Reading the edits to a minibinder for a DUF5655 protein

The target is a DUF5655 domain-containing protein from the bacterial candidate phyla, possibly just one domain of it.

Target sequence: MWTCDKCKRIFKRAKQPHSCRSVPIEDHFKNKKKAKKIFDYLAGRIEKKAGKVKIISLPCCIHLFGIYDFLAALPKRESLEVRIAANRIIDSSRLVQSVPLSGKNYKNCFEITSEKEIDDEFIGWLRESYFLKPGN

The starting minibinder, 84 residues long: GKLYEEAYKLLLENKKEDYEDGKLSVQFIVKDPETGSLLEIIVSEYKGEAYPELLFGDLVDYTEEEMELLNIYFKAAVQIYKEL

The two are predicted to dock like this:
């Protein structure tokens, strides 16, 4: 594990390429009030049902770090795109896309349009991801 | 160099433009043909500058060779962004 001295992000390898730039989180939610409500609810449910997270606000997107960077959130005008790391493709009609990250890991992408969609099933996937030991 | 030109061509062939609130971001999902590495790179603008980011990069244990290649991909991705 390596921590960048400038931005304090944590990576597996020293000097891993990254933008090393953080942005105010409120910049992501300008004109996106619905996404902000969904995000605040999401973050709150994760902390209640799984554990503490560090919020990493990047030019592209918002990341949540528990013991690793397990979730990316991308605000849109009427929804929140949520990307969850797992060691499997989450088999659900709710899945928008699953992208391989390595031989064992997948980015599982969802479009969340309301707080109600962060239900017990989705929380289960959030917990699965949060407690996942990062794979090689 | 030759590695840069190959990365640029691969990224250009796989770019996906996304406009939100009049702001452009460009996403790339590519597999490097030499190393087999799967790369998801997004380039976004903040205060007039383009910033490349490798999504979920801490889930992948990159080799030193792959990390040098990532720098080349980042430079090419930023260049493509600037050309749009």
């Amino acid at each position: 594990m390596w921590t960048c001295d400038k931005c304090k992000r944590i990576f597996k390898r020293a000097k891993q390429p990254h933008s090393c730039r953080s942005v105010p989180i409120e910049d992501h939610f300008k004109n996106k009030k619905k996404a902000k409500k969904i995000f605040d609810y999401l973050a709150g449910r994760i902390e209640k049902k799984a554990g503490k997270v560090k919020i990493i606000s990047l030019p592209c997107c918002i990341h949540l770090f528990g013991i690793y960077d397990f979730l990316a959130a991308l605000p849109k005008r009427e929804s929140l795109e949520v990307r969850i790391a797992a060691n499997r493709i989450i088999d659900s009609s709710r899945l928008v896309q699953s992208v391989p990250l390595s031989g064992k890991n997948y980015k599982n992408c969802f479009e969340i349009t309301s707080e109600k969609e962060i239900d017990d099933e989705f929380i289960g996937w959030l917990r699965e991801s949060y407690f996942l030991k990062p794979g090689n | 160099g030759k590695l840069y030109e190959e990365a640029y061509k691969l990224l250009l062939e796989n770019k996906k433009e996304d406009y939100e609130d009049g702001k452009l971001s460009v996403q790339f999902i590519v597999k490097d043909p030499e190393t087999g590495s799967l790369l998801e790179i997004i380039v976004s603008e903040y205060k007039g500058e383009a910033y490349p980011e490798l999504l979920f990069g801490d889930l992948v244990d990159y080799t030193e060779e792959e990390m040098e290649l990532l720098n080349i991909y980042f430079k090419a991705a930023v260049q493509i962004y600037k050309e749009l």

The site is built mostly from target strands and loops. The binder's strands lie across target P59, C60, R83 and K107, a binder loop reaches target Y68 to A72, and a binder helix rests on target P17. All structures and binding effects here are computed, not measured. Each mutant is made from, and compared with, the best design so far.

Binder E40, in strand 3, forms salt bridges with target R83 and K107. How does the E40D mutant compare with the start in affinity?

Prediction: It outperforms the start, and the edit is kept. D40 bridges to K107 alone, so the shorter acid may simply fit better beside that lysine.

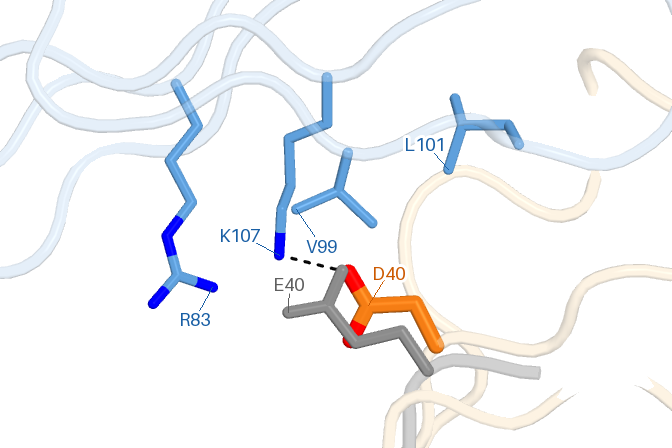
E40D, with the old side chain in gray, the new one in orange, and target R83, V99, L101 and K107 in blue. These views use one predicted model apiece and draw its polar contacts as dashes; the description keeps to bonds found in a majority of the models.

Binder I29, in strand 2, rests against target V99. Is the I29T mutant a weaker or stronger partner?

Prediction: Apparently neither, so I29 stays. Threonine hardly reaches V99, suggesting that this hydrophobic contact contributes little.

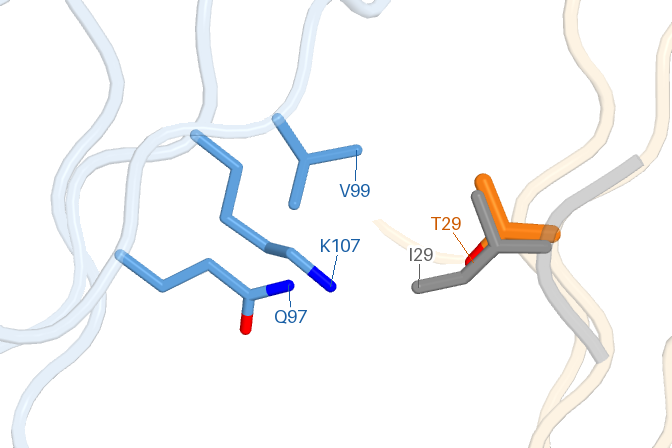
I29T beside target Q97, V99 and K107.

Binder E20, in strand 1, touches target K76 and hydrogen-bonds to the backbone of target R77. Tighter or looser binding after E20L?

Prediction: Neither, really, and E20 remains. Leucine trades those contacts for one with target L74, perhaps an even exchange.

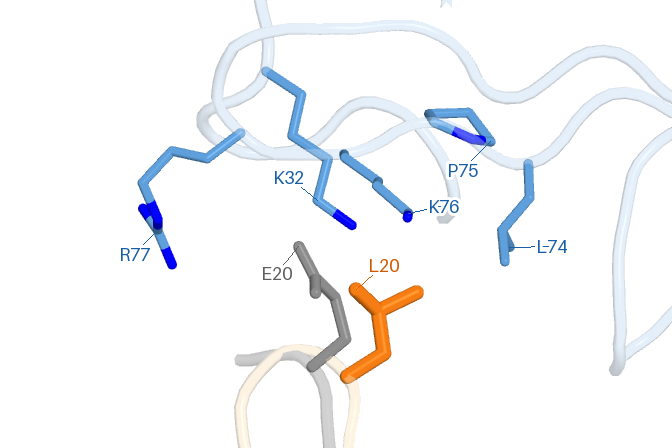
E20L among target K32, L74, K76 and R77.

Binder E53, in strand 4, forms a salt bridge with target R9 and lies against target L58 and C60. What would you expect from E53D?

Prediction: Expect roughly unchanged binding; the edit is set aside. Aspartate keeps the bridge but loses the packing, which new hydrogen bonds from the nearby binder backbone may offset.

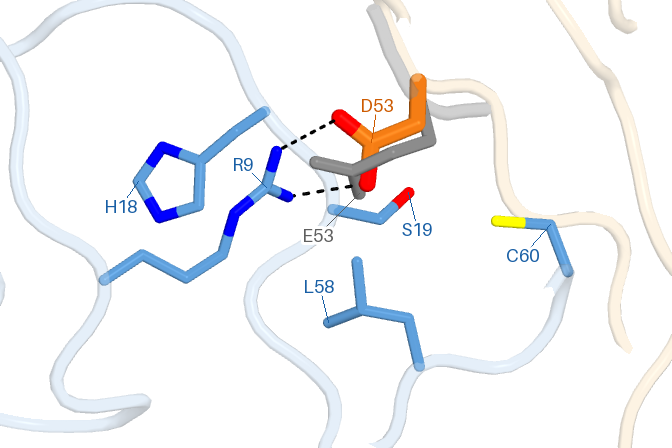
E53D with target R9, S19, L58 and C60.

E53L replaces the same glutamate with a hydrophobic side chain. Is binding preserved?

Prediction: No, it is reduced, so E53 stays. Leucine touches target L58, C60 and H63 but cannot pair with target R9. The added contact seems not to repay the lost charge in this mutant.

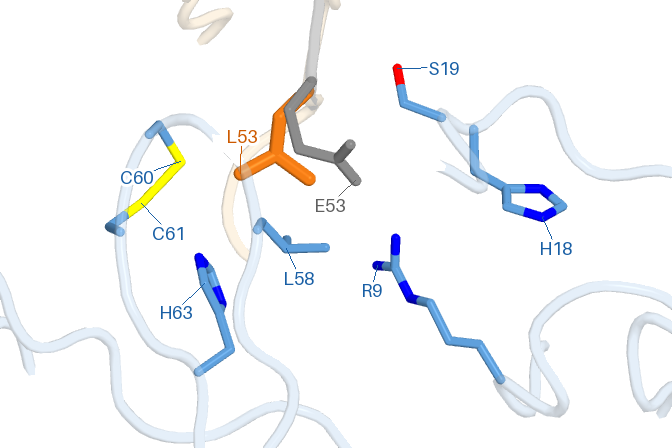
E53L with target R9, L58, C60 and H63.

In binder strand 3, I42 touches target C60, and S44 touches target P59 and C60. How does a mutant with I42F and S44Y compare?

Prediction: It falls short, and both edits are dropped. F42 meets target R83 instead of C60, while Y44 keeps serine's partners. The rings may be too bulky here, though neither can be blamed separately.

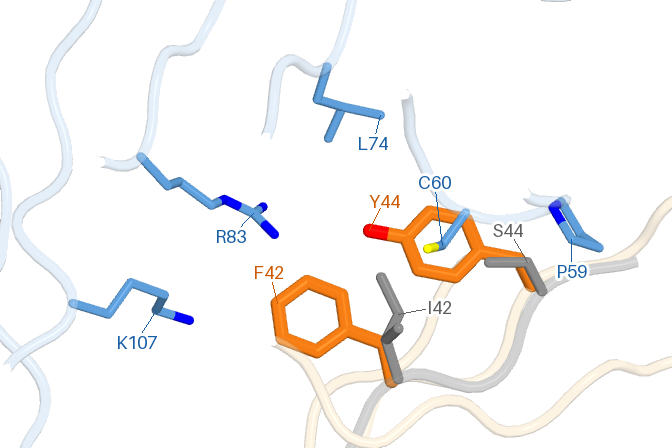
I42F and S44Y near target P59, C60 and R83.

Binder F56 extends from a loop into a pocket lined by target D69, F70, L71, A72, R83, A85, L101 and K107. Does F56M make a weaker or stronger partner?

Prediction: Weaker, it appears, so F56 stays. Methionine picks up target I84 but loses D69, F70, A85 and L101. A broad, rigid ring probably fills this pocket better than a slim, flexible chain.

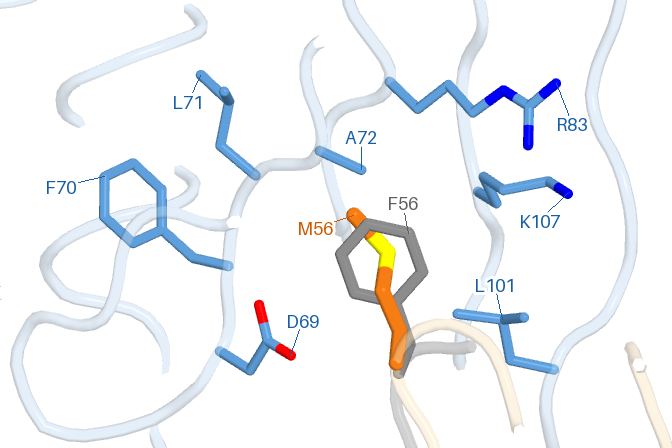
F56M among target D69, F70, L71, A72, R83, L101 and K107.

Binder Y51, in strand 4, lies against target S19, R21 and P59. Tighter or looser after Y51H?

Prediction: Much the same, and Y51 is retained. Histidine reaches the same residues, so a smaller ring seems sufficient.

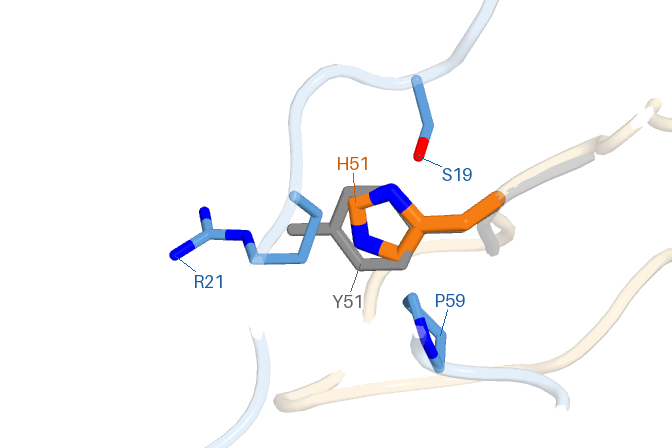
Y51H beside target S19, R21 and P59.

In the best design so far, binder Q27, in strand 2, only grazes target R83 and K107. What would you expect from Q27E?

Prediction: Expect stronger binding; this edit joins E40D. Glutamate forms salt bridges with both basic residues. Because it is nearly the size of glutamine, charge is the likely cause.

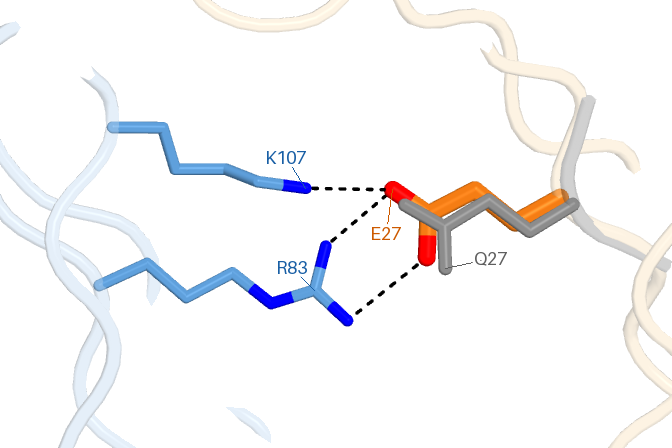
Q27E facing target R83 and K107.

Binder E27 now pairs with target R83 and K107. Is binding preserved in the E27R mutant?

Prediction: No, it is greatly reduced, and E27 stays. Both bridges vanish, and arginine puts a positive charge beside two others. The order of acid, then neutral, then base suggests that electrostatics governs this position.

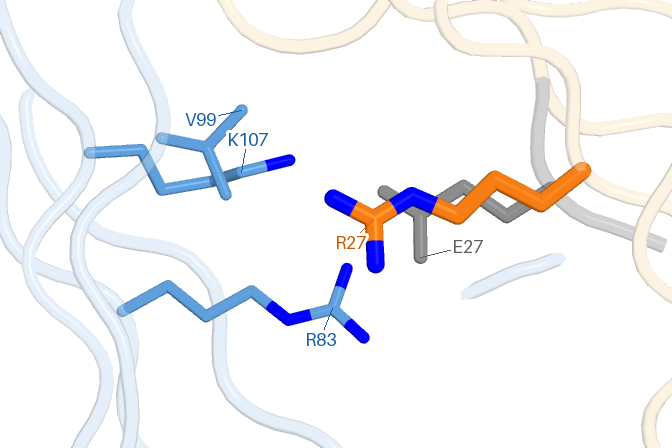
E27R with target R83, V99 and K107.

Binder P52, in strand 4, brushes target S19, while binder F74, in helix 2, sits on target P17. How does the mutant with P52K and F74W compare?

Prediction: It falls far short and is discarded. The K52 backbone hydrogen-bonds to S19, and W74 touches target P17 and H18. These contacts do not explain the loss, and either edit could be responsible.

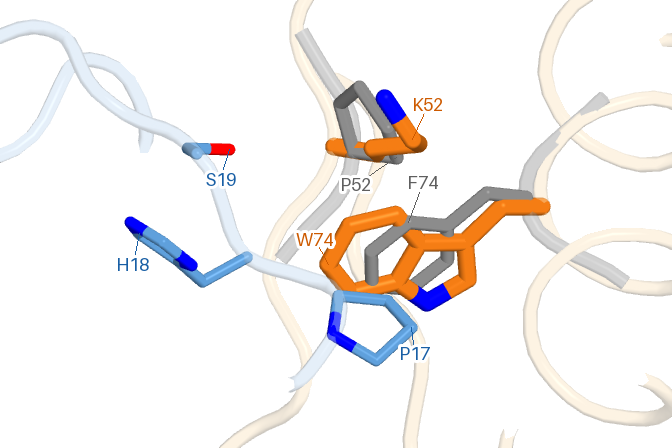
P52K and F74W near target P17, H18 and S19.

Binder loop residue D58 touches target Y68 and hydrogen-bonds to the backbone of target D69. Further along, the backbone of binder Y62 bonds to target R13. Do D58Y and Y62Q together make a weaker or stronger partner?

Prediction: Apparently neither, so the pair is left behind. Y58 loses the hydrogen bond but spreads over target I10, F11, K12, F65, Y68 and P134, while Q62 keeps the backbone bond. A wider footprint need not improve a design.

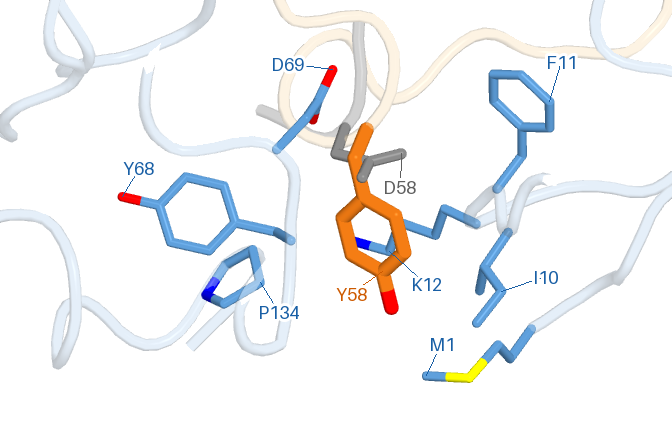
D58Y among target I10, F11, K12, Y68, D69 and P134.

Binder I29 touches target V99, and binder D40, on the next strand, forms a salt bridge with target K107. Tighter or looser after I29F and D40Y?

Prediction: Much looser, and neither edit is kept. F29 reaches target V99 and P100, while Y40 hydrogen-bonds to target R83 and K107 and leans on target L101. However, K107 loses its salt bridges to binder positions 40 and 27. That lost charge pairing is a plausible cause, although the two edits are not tested apart.

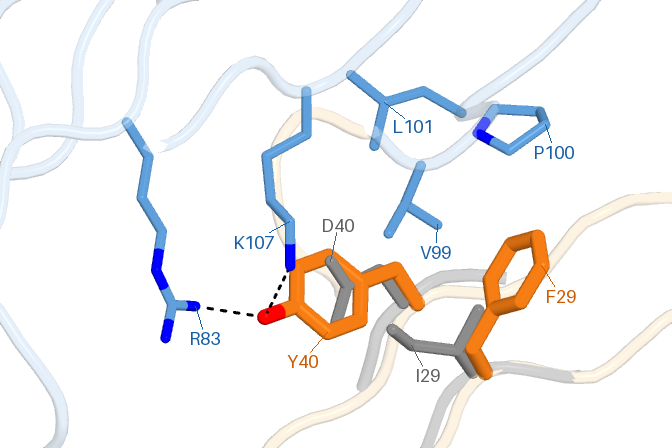
I29F and D40Y with target R83, V99, P100, L101 and K107.

Binder loop residue L55 makes only glancing contact with target C60, C61, H63 and R83. What would you expect from L55A?

Prediction: Expect little change, and L55 is left in place. Alanine just skims target L101 and K107; leucine probably has little grip to lose.

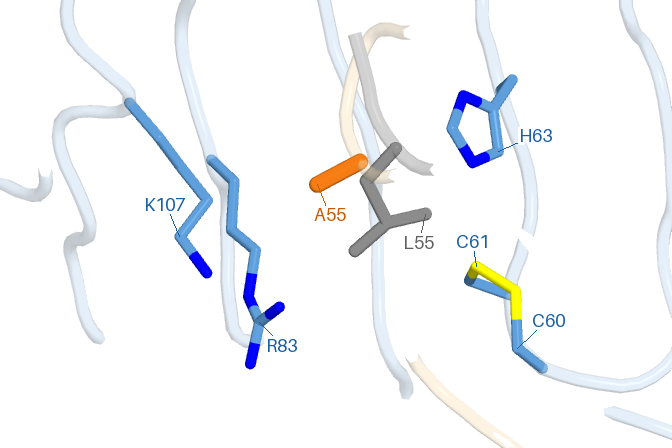
L55A near target C60, C61, H63, R83 and K107.

Binder loop residue Y62 holds target R13 through its backbone. Is binding preserved in the Y62L mutant?

Prediction: Yes, it is essentially unchanged, so Y62 stays. Leucine leans on R13 and, like glutamine, keeps the bond, which suggests that the backbone matters more here than the side chain.

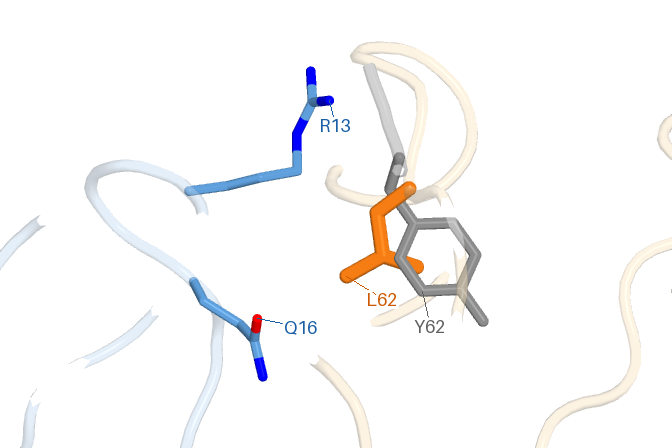
Y62L beside target R13 and Q16.

Binder E53 pairs with target R9 and lies against target L58 and C60, while binder L55 grazes target C60, C61, H63 and R83. How does a mutant with E53V and L55M compare?

Prediction: It outperforms the best design so far, and both edits are kept. V53 gives up the salt bridge but still touches L58 and C60, and M55 settles against H63. Elsewhere, the backbone of binder L38 gains hydrogen bonds to target S102. E53L also loses the bridge and fares worse, so the smaller valine, the methionine's reach or both may supply a fit that makes up for it.

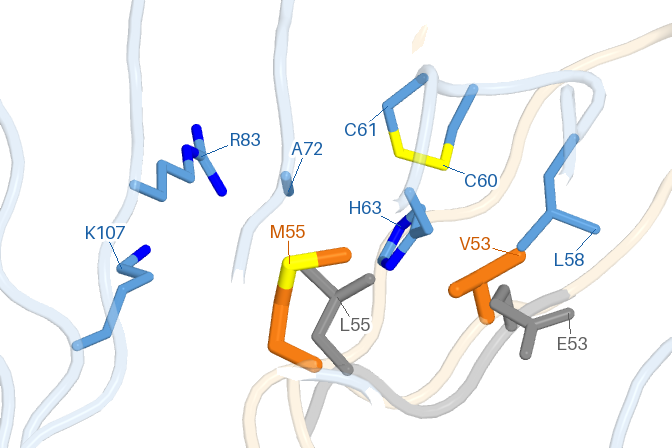
E53V and L55M among target L58, C60, C61, H63 and R83.

Binder Y46, in strand 3, lies across target R21, V23, P24 and P59. Is the Y46N mutant a weaker or stronger partner?

Prediction: Apparently neither, so Y46 remains. Asparagine loses P24 but still touches V23 and P59, and its hydrogen bond to R21 may compensate for the missing ring.

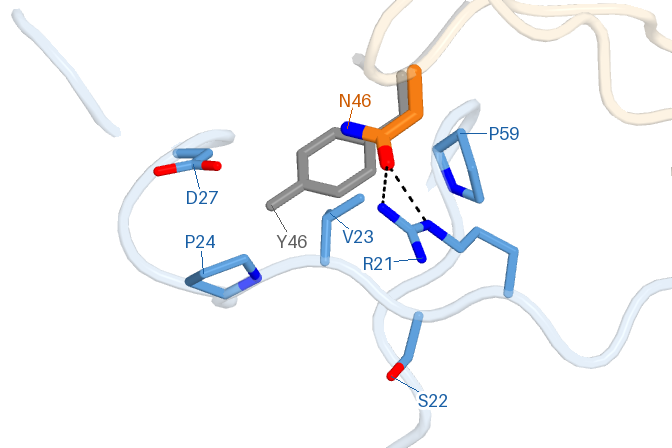
Y46N beside target R21, V23, P24 and P59.

The best design overall carries Q27E, E40D, E53V and L55M. It is predicted to be far better than the start, and its interface is modelled with confidence.

Final sequence: GKLYEEAYKLLLENKKEDYEDGKLSVEFIVKDPETGSLLDIIVSEYKGEAYPVLMFGDLVDYTEEEMELLNIYFKAAVQIYKEL

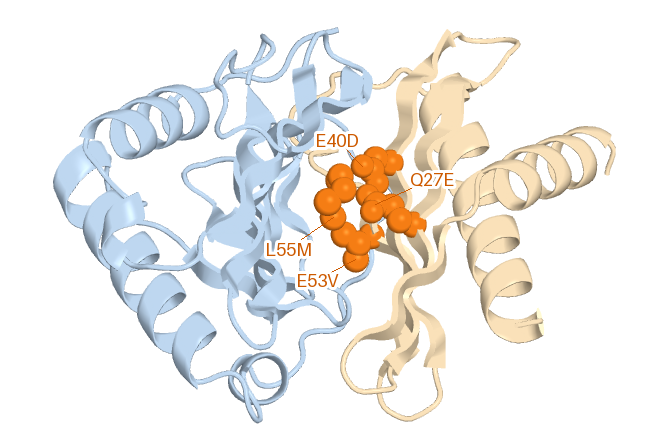
The final complex, with the target in pale blue, the binder in pale orange and the side chains that differ from the start as orange spheres.

Against this target, the predictions favor acids facing target R83 and K107, with glutamate at binder position 27 and aspartate at 40. They favor phenylalanine at binder position 56, in the pocket around target F70, L71 and L101, and valine at 53 together with methionine at 55, against target L58, C60 and H63. Binder positions 20, 46, 51 and 62 tolerate the substitutions tried. The predictions argue against a positive charge at binder position 27, methionine at 56 and a lone change to leucine at 53. They also disfavor the bulkier pairs tried at 42 and 44, at 29 and 40, and at 52 and 74.